# An antibody against the Apibacter Arm DNA-binding domain

The binder, an antibody Fv, covers a surface of strands, loops and a helix on an Arm DNA-binding domain-containing protein from Apibacter. Hydrophobic side chains there sit among lysines and arginines.

Target sequence: MDSLSLRFIFDRKNEIKNKGKETGLLHIEVRQNKTINRIFISTGIRLKPSEFTSKNGFTCKNHPNATAITAKAHRIPLLFR

Starting binder: VH: QVQLVQSGAEVKKPGSSVKVSCKASGGSLSFSFISWVRQAPGQGLEWMGWIFPNKSKANYAQKFQGRVIITADESSNTAYMELNSLKSEDTAVYYCAKNPLEPISVNPYPSDQHKGIWGQGTMVTVSS VL: DIVLTQTPLSLPVSLGDQASISCRSSQSSPEIDEDNDVHWYLQKPGQSPKLLIYKTSNRASGVPDRFSGSGSGTDFTLKISRVEAEDLGVYFCSQAPEFFRYTFGAGTKLELK

Structure prediction before any mutation:
Amino acid sequence: MDSLSLRFIFDRKNEIKNKGKETGLLHIEVRQNKTINRIFISTGIRLKPSEFTSKNGFTCKNHPNATAITAKAHRIPLLFR
Amino acid sequence: QVQLVQSGAEVKKPGSSVKVSCKASGGSLSFSFISWVRQAPGQGLEWMGWIFPNKSKANYAQKFQGRVIITADESSNTAYMELNSLKSEDTAVYYCAKNPLEPISVNPYPSDQHKGIWGQGTMVTVSS
Amino acid sequence: DIVLTQTPLSLPVSLGDQASISCRSSQSSPEIDEDNDVHWYLQKPGQSPKLLIYKTSNRASGVPDRFSGSGSGTDFTLKISRVEAEDLGVYFCSQAPEFFRYTFGAGTKLELK
Repeated sequence: MDSLSLRFIFDRKNEIKNKGKETGLLHIEVRQNKTINRIFISTGIRLKPSEFTSKNGFTCKNHPNATAITAKAHRIPLLFR
Repeated sequence: QVQLVQSGAEVKKPGSSVKVSCKASGGSLSFSFISWVRQAPGQGLEWMGWIFPNKSKANYAQKFQGRVIITADESSNTAYMELNSLKSEDTAVYYCAKNPLEPISVNPYPSDQHKGIWGQGTMVTVSS
Repeated sequence: DIVLTQTPLSLPVSLGDQASISCRSSQSSPEIDEDNDVHWYLQKPGQSPKLLIYKTSNRASGVPDRFSGSGSGTDFTLKISRVEAEDLGVYFCSQAPEFFRYTFGAGTKLELK
């Protein structure tokens, strides 16, 4: 059975770059190891580019609710354990 | 092109269990969420849970936690929903649905995952 | 838990009318910028539900452009610009804001006057 890898991806291309929006969606990439198979799952969380860091996979910064946002995002990968 | 074909109607006694199957054709259940939704006669839709087949990991609505088991068999391309300790209020049509929500892709290539495919439904009648 | 409130519960129309169906979510998170997308389904008599609109405003494959969805925050709307006979049935809105836990509105029956 091939294992899965999960990581956070902040999408700066589709909505910000291509459509000129001020925020983009935070996604989780789910990849089947040893294959090119992957899907991208929306967290439902929108961020400005300045609010995303890759620390611990994802940590929100520069937002009044950064701690709550970070915690909410990290609950999603737990659904795959 | 993806189709979900469910097992046939069942009549069950209270206290028994039912296991409904949902077989996919024209596409794979892998890398998708398979949800189970029921509809009692004359009533609305009620979500029961979902499974992500690659991990065999299911999530259940609180109402059904402890009574429902959702599984998937990738080799047969079939998902299953088992409901235990049946009561008369469990009489309903049970639906499986593939990816009612499409995952957002960083690569925007279209996929059949956008279709929100539903099975034809399985009537389960619970009566003494 | 999220509650979706649909109004009206019954919507009598004449063919050719414009129809408008509302779905209001009980929860919004203004402290967190969230994508509170709503999905719309049509269940015709004797059939399984079919996806019409996903992520608030995107038409599913094969859905005519007389169907449109809009909304944000807690308020969402499905519009039919000119009702045809094949549009009759029950419309459900759905939301899955966290952990892919779905909920459905009670439905709006679109029926002839």

Binder residues are marked HC (heavy chain) or LC (light chain), and unmarked residues are the target's. Numbering runs sequentially along each chain. All structures and binding outcomes here are computational estimates, and none has been measured. Each design is made from, and compared with, the best so far, called the working design.

## CDR-H3 and the surrounding loops

Q: In CDR-H3, HC V106 rests against F40 and HC S105 has no lasting target contact. What does HC S105N/V106T do?

A: Predicted binding is essentially unchanged, so the starting binder stays. The binder shifts, HC T106 hydrogen-bonds to R12, and HC N105 finds no partner. The polar contact may simply offset the lost hydrophobic one.

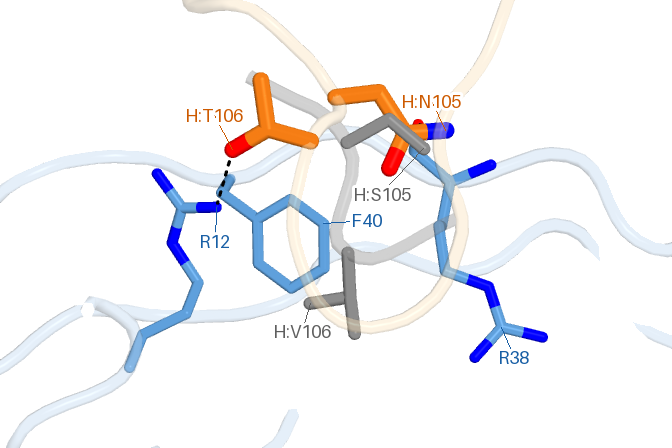
HC S105N/V106T near R12, R38 and F40, with the old binder overlaid on the new pose: old side chains gray, new ones orange, target residues blue. Throughout, dashed lines are the polar contacts of just the one model drawn; the description keeps to bonds found in a majority of the models.

Q: HC K57 in CDR-H2 bonds to the R81 backbone, HC P108 is unengaged, and LC D33 in CDR-L1 lies against R46, bonding backbone to backbone. How does HC K57R/P108Y with LC D33G fare?

A: It ranks better and becomes the working design. In an altered pose, HC R57 grazes L79 and R81, HC Y108 brushes F40, and LC G33 keeps the backbone bond. HC F31 gains L4 and LC F99 gains T43, so the benefit may lie in overall seating.

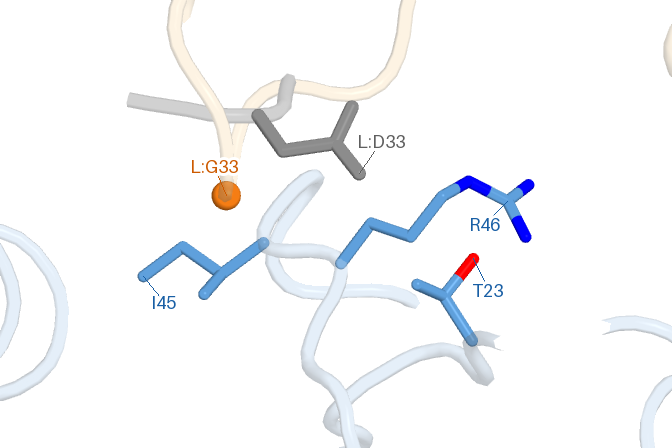
LC D33G beside T23, I45 and R46.

Q: HC Y108 brushes F40, while LC I32 skims R46, H63 and I69. What follows from HC Y108F with LC I32L?

A: The pair is predicted to be tolerated, with no gain, and is not kept. HC F108 settles against F40 and LC L32 against N65, but LC F99 leaves T43. The tyrosine hydroxyl appears dispensable at this stage.

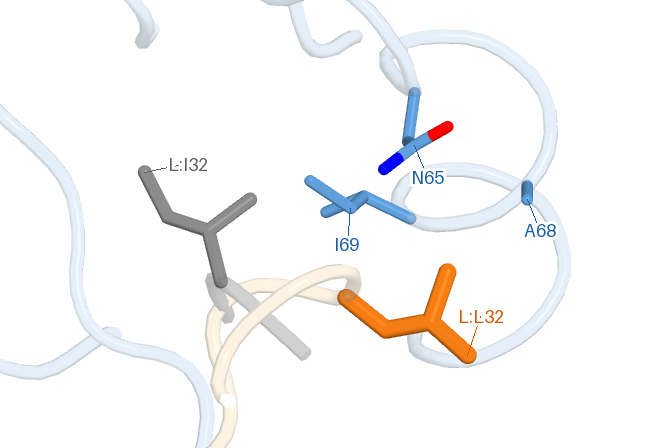
LC I32L near N65, A68 and I69, with the old binder overlaid.

## CDR-H2 and the target's strands

Q: HC K55 lies against L4 and F80, and HC P110 makes no stable contact. What about HC K55L/P110I?

A: This comes out ahead in the prediction and is carried forward. HC L55 keeps both neighbors, without placing a charge on that hydrophobic patch. HC I110 meets H27 and F40, and as the binder moves, HC Y109 forms a backbone bond with R38. Unlike proline, isoleucine has a backbone NH, which may help CDR-H3 lie along the strand, though either mutation could be responsible.

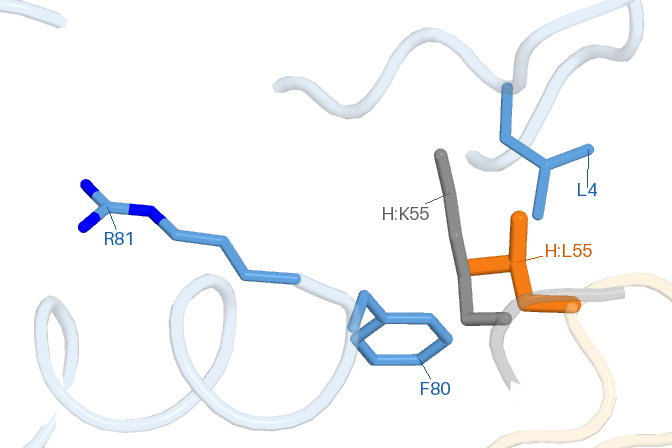
HC K55L with L4, F80 and R81.

Q: HC R57 now contacts R81 and bonds to its backbone, while HC I104 just reaches F40. How does HC R57H/I104H compare?

A: It ranks far worse and is dropped. HC H57, perhaps too short, only grazes R81, and HC H104 remains marginal at F40. The binder also moves, costing HC N107 and HC Y109 their backbone bonds to R38.

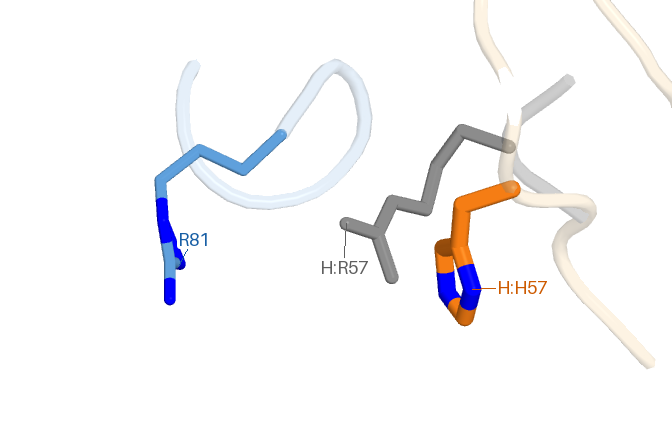
HC R57H beside R81, with the old binder overlaid.

Q: HC F52 touches L4 and F80. HC Y109 touches N37 and I39 and bonds to the R38 and F40 backbone. What does HC F52M/Y109F bring?

A: Predicted binding is reduced, and the working design stands. HC M52 loses L4. HC F109 keeps the backbone bonds but loses I39, and HC S111 lets go of S42. Thinner hydrophobic coverage is a plausible cause.

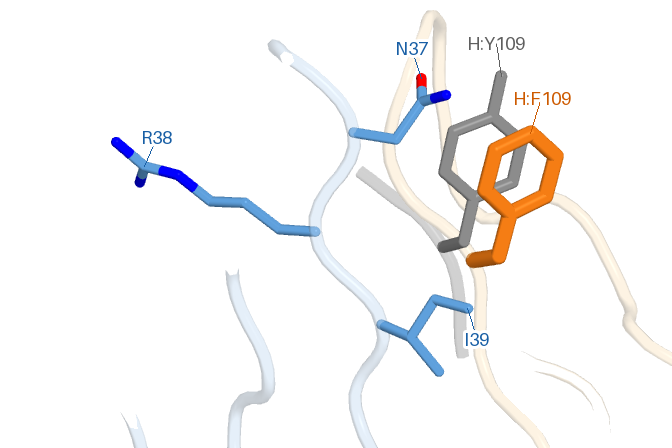
HC Y109F alongside N37, R38 and I39.

## The light-chain loops and their neighbors

Q: In CDR-L1, LC E31 currently has no firm partner, and LC E34 forms a salt bridge with K72. What is the effect of LC E31S/E34L?

A: The pair is predicted to be advantageous and joins the working design. LC S31 makes a backbone hydrogen bond with N65, while LC L34 gives up the bridge and just skims G44. Farther off, HC I110 gains R12 and K13, and HC D112 forms a salt bridge with K13. Exposed salt bridges often contribute little, so a closer CDR-H3 fit may outweigh the loss.

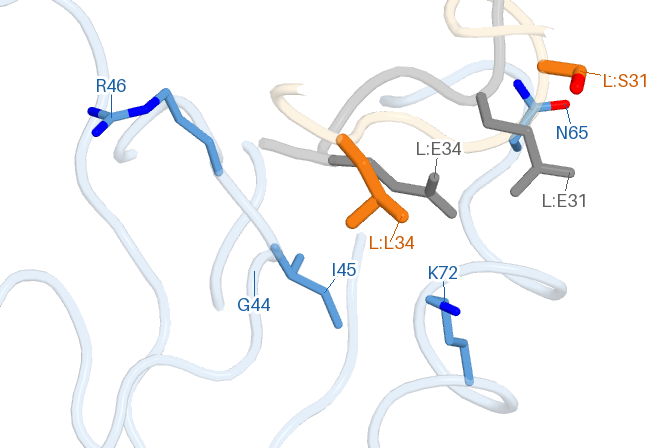
LC E31S/E34L with G44, R46, N65 and K72.

Q: HC Y109 runs along R38, I39 and F40, and LC F99 in CDR-L3 nestles among I41, I76, L79 and F80. How does HC Y109L with LC F99I do?

A: It falls far behind in the prediction and is set aside. The binder repositions, HC L109 disengages, and LC I99 retains only I41 and L79. Smaller aliphatic side chains probably cannot cover what the rings do.

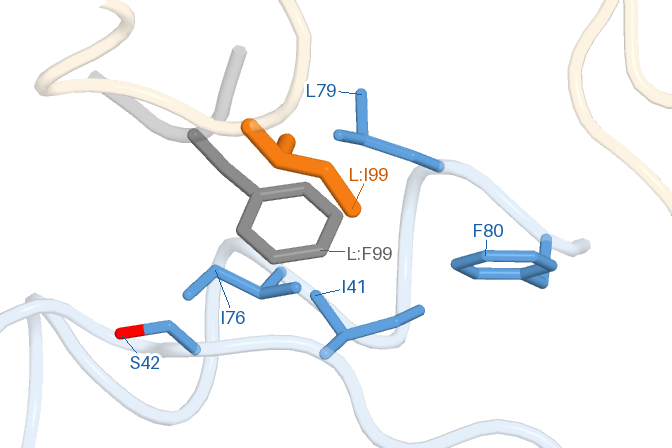
LC F99I amid I41, I76, L79 and F80.

## CDR-H3 along the target's strand

Q: HC R57 contacts L79 and R81, HC I110 contacts R12, K13, H27 and F40, and LC S31 bonds to N65. What happens on restoring the starting residues, through HC R57K/I110P with LC S31E?

A: Predicted binding is greatly reduced, so the reversions are discarded. HC K57 holds R81 but not L79, while HC P110 and LC E31 lose their partners. In the changed pose, HC N107 also loses its bond to R38. Proline may disturb the strand pairing, but its effect is not isolated.

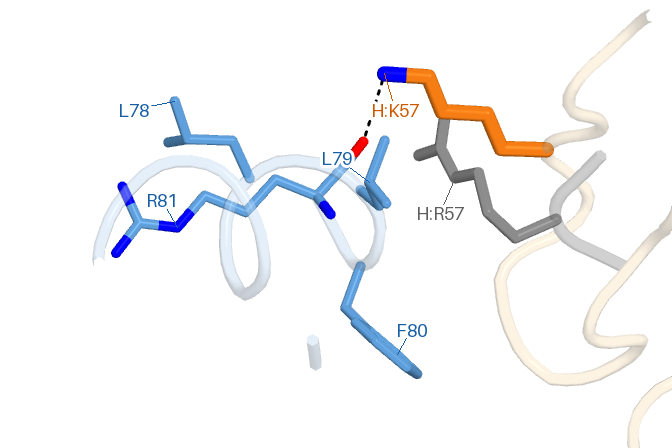
HC R57K near L79, F80 and R81.

Q: HC N107 touches I36 and N37 and bonds to the R38 backbone, while LC F100 leans on I41. What comes of HC N107S with LC F100Y?

A: This ranks worse and is not adopted. The shorter HC S107 loses N37 but keeps the rest, and LC Y100 stays on I41. HC Q113 also loses its bonds to S42 and T43, so small losses may be adding up.

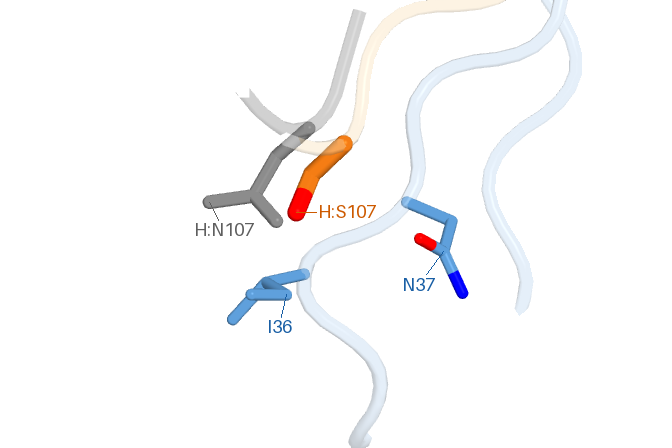
HC N107S next to I36 and N37.

Q: HC I104 skims R12 and F40, HC Y108 rests on R38 and F40, and HC I110 spans R12, K13, H27 and F40. Where does HC I104K/Y108W/I110L land?

A: It lands far behind in the prediction and is rejected. With the binder displaced, HC K104 has no partner, HC W108 only brushes R38 and F40, and HC L110 only brushes F40. This surface may be selective about shape, and lysine adds positive charge near R12.

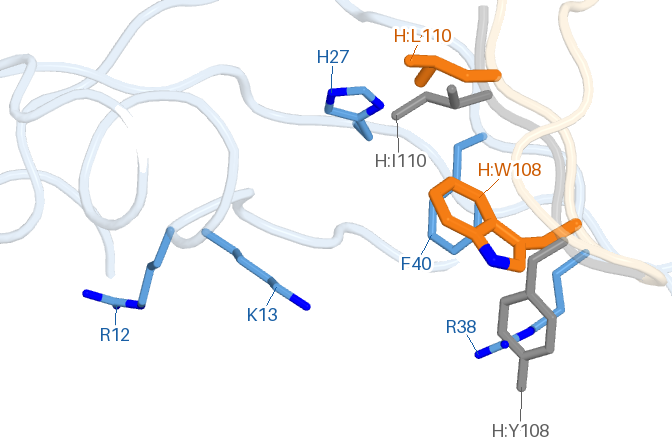
HC Y108W/I110L with R12, K13, H27, R38 and F40.

## Polar contacts around the interface

Q: LC K55 in CDR-L2 sits near the like charges of K13 and R46, and LC E98 forms a salt bridge with R75. What does LC K55D/E98A do?

A: The pair is predicted to be severely damaging and is left out. LC D55 finds no partner, LC A98 merely grazes T43 and K72, and HC Y109 loses its R38 bond as the binder moves. Losing the R75 bridge may outweigh any relief from repulsion.

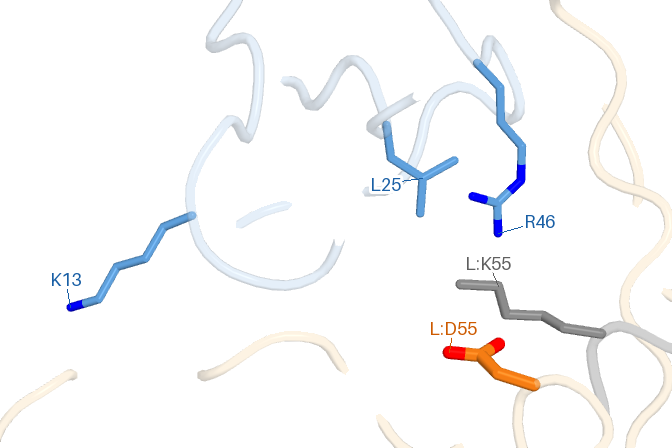
LC K55D near K13, L25 and R46.

Q: HC N54 hydrogen-bonds to Q32, and HC S111 pairs with the backbone of F40 and S42. How does HC N54A/S111H rank?

A: It ranks far worse, leaving the working design in place. HC A54 only skims L4, HC H111 is detached, and the reseated CDR-H3 loses its backbone bonds to R38. Histidine may be too bulky for such close pairing.

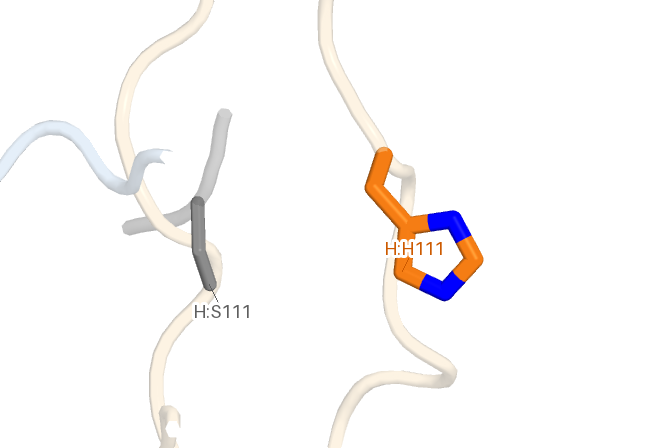
HC S111H, with the old binder overlaid and no target residue near enough to draw.

Q: With HC N54 bonded to Q32 and LC S31 to N65, what does HC N54S with LC S31Q change?

A: Predicted binding is reduced, and neither mutation is kept. Both bonds disappear, and HC I110 leaves R12, K13 and F40. Serine, like alanine, may be too short to reach Q32. The N65 bond uses the backbone, so its loss is harder to explain.

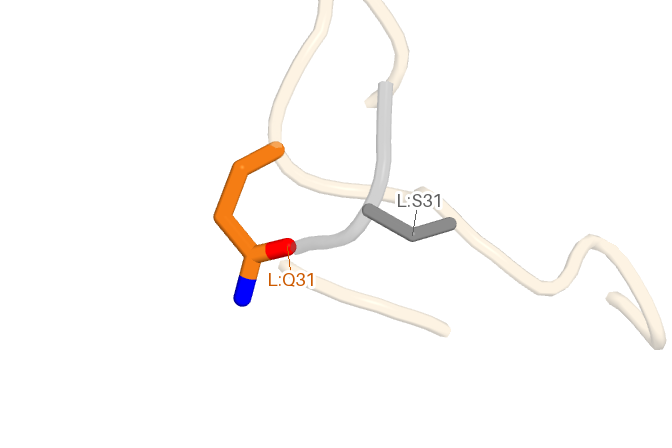
LC S31Q, with the old binder overlaid and no target residue within drawing range.

Q: HC R57 contacts L79 and R81, while LC G33 lightly meets R46 and I69. What about HC R57K with LC G33N?

A: The design comes out far behind in the prediction and is dropped. HC K57 again keeps R81 without L79, and LC N33 gains hydrogen bonds to R46 and E51. Yet HC I110 loses R12, K13 and F40. The contacts at the mutated positions do little to explain so large a fall.

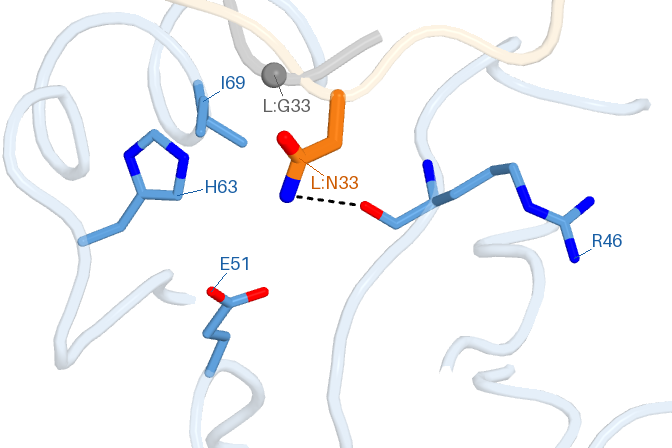
LC G33N among R46, E51, H63 and I69.

Q: HC F52 touches L4 and F80, HC Q113 bonds to the S42 and T43 backbone, and LC P97 makes a backbone bond with K72. How does HC F52Y/Q113R with LC P97F fare?

A: It ranks far worse and is not kept. No reliable binding pose emerges, so contacts cannot explain the result. All the replacements are larger, and crowding is one possibility.

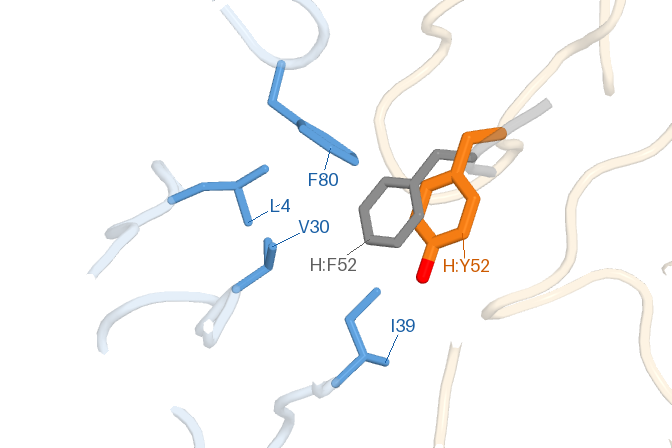
HC F52Y near L4, V30, I39 and F80.

## The whole interface

The best design carries HC K55L/K57R/P108Y/P110I and LC E31S/D33G/E34L. It ranks far better than the start, with moderate confidence in its predicted interface.

Final binder: VH: QVQLVQSGAEVKKPGSSVKVSCKASGGSLSFSFISWVRQAPGQGLEWMGWIFPNLSRANYAQKFQGRVIITADESSNTAYMELNSLKSEDTAVYYCAKNPLEPISVNYYISDQHKGIWGQGTMVTVSS VL: DIVLTQTPLSLPVSLGDQASISCRSSQSSPSIGLDNDVHWYLQKPGQSPKLLIYKTSNRASGVPDRFSGSGSGTDFTLKISRVEAEDLGVYFCSQAPEFFRYTFGAGTKLELK

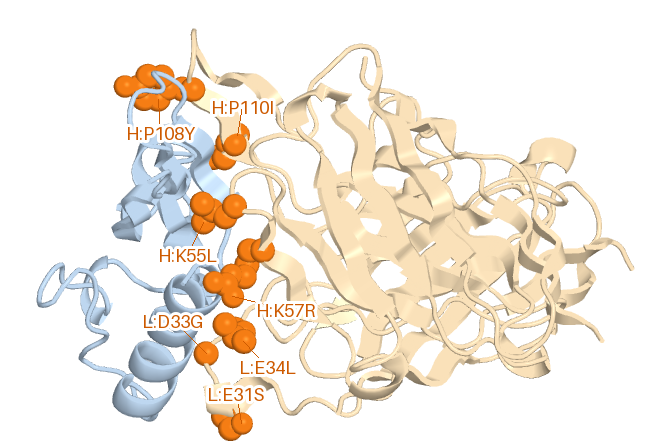
The final complex, with the target pale blue, the binder pale orange and the changed side chains as orange spheres.

Since mutations come in groups, preferences at single positions are inferences. The predictions favor a CDR-H3 that pairs with the backbone of R38, F40 and S42. That stretch does best with asparagine at HC 107, aromatic rings at HC 108 and HC 109, isoleucine at HC 110 and a small serine at HC 111.

They also favor hydrophobic cover for L4, I41, I76, L79 and F80, supplied by HC F52, HC L55, LC F99 and LC F100. Around it, the preferred polar partners are HC N54 for Q32, HC R57 for R81, HC D112 for K13 and LC E98 for R75, with small residues at LC 31 and LC 33.

The predictions argue against proline at HC 110, bulk at HC 111, and aliphatic replacements for the interface rings. Above all, they disfavor mutations that loosen CDR-H3 from the target's strand, even when new hydrogen bonds appear elsewhere.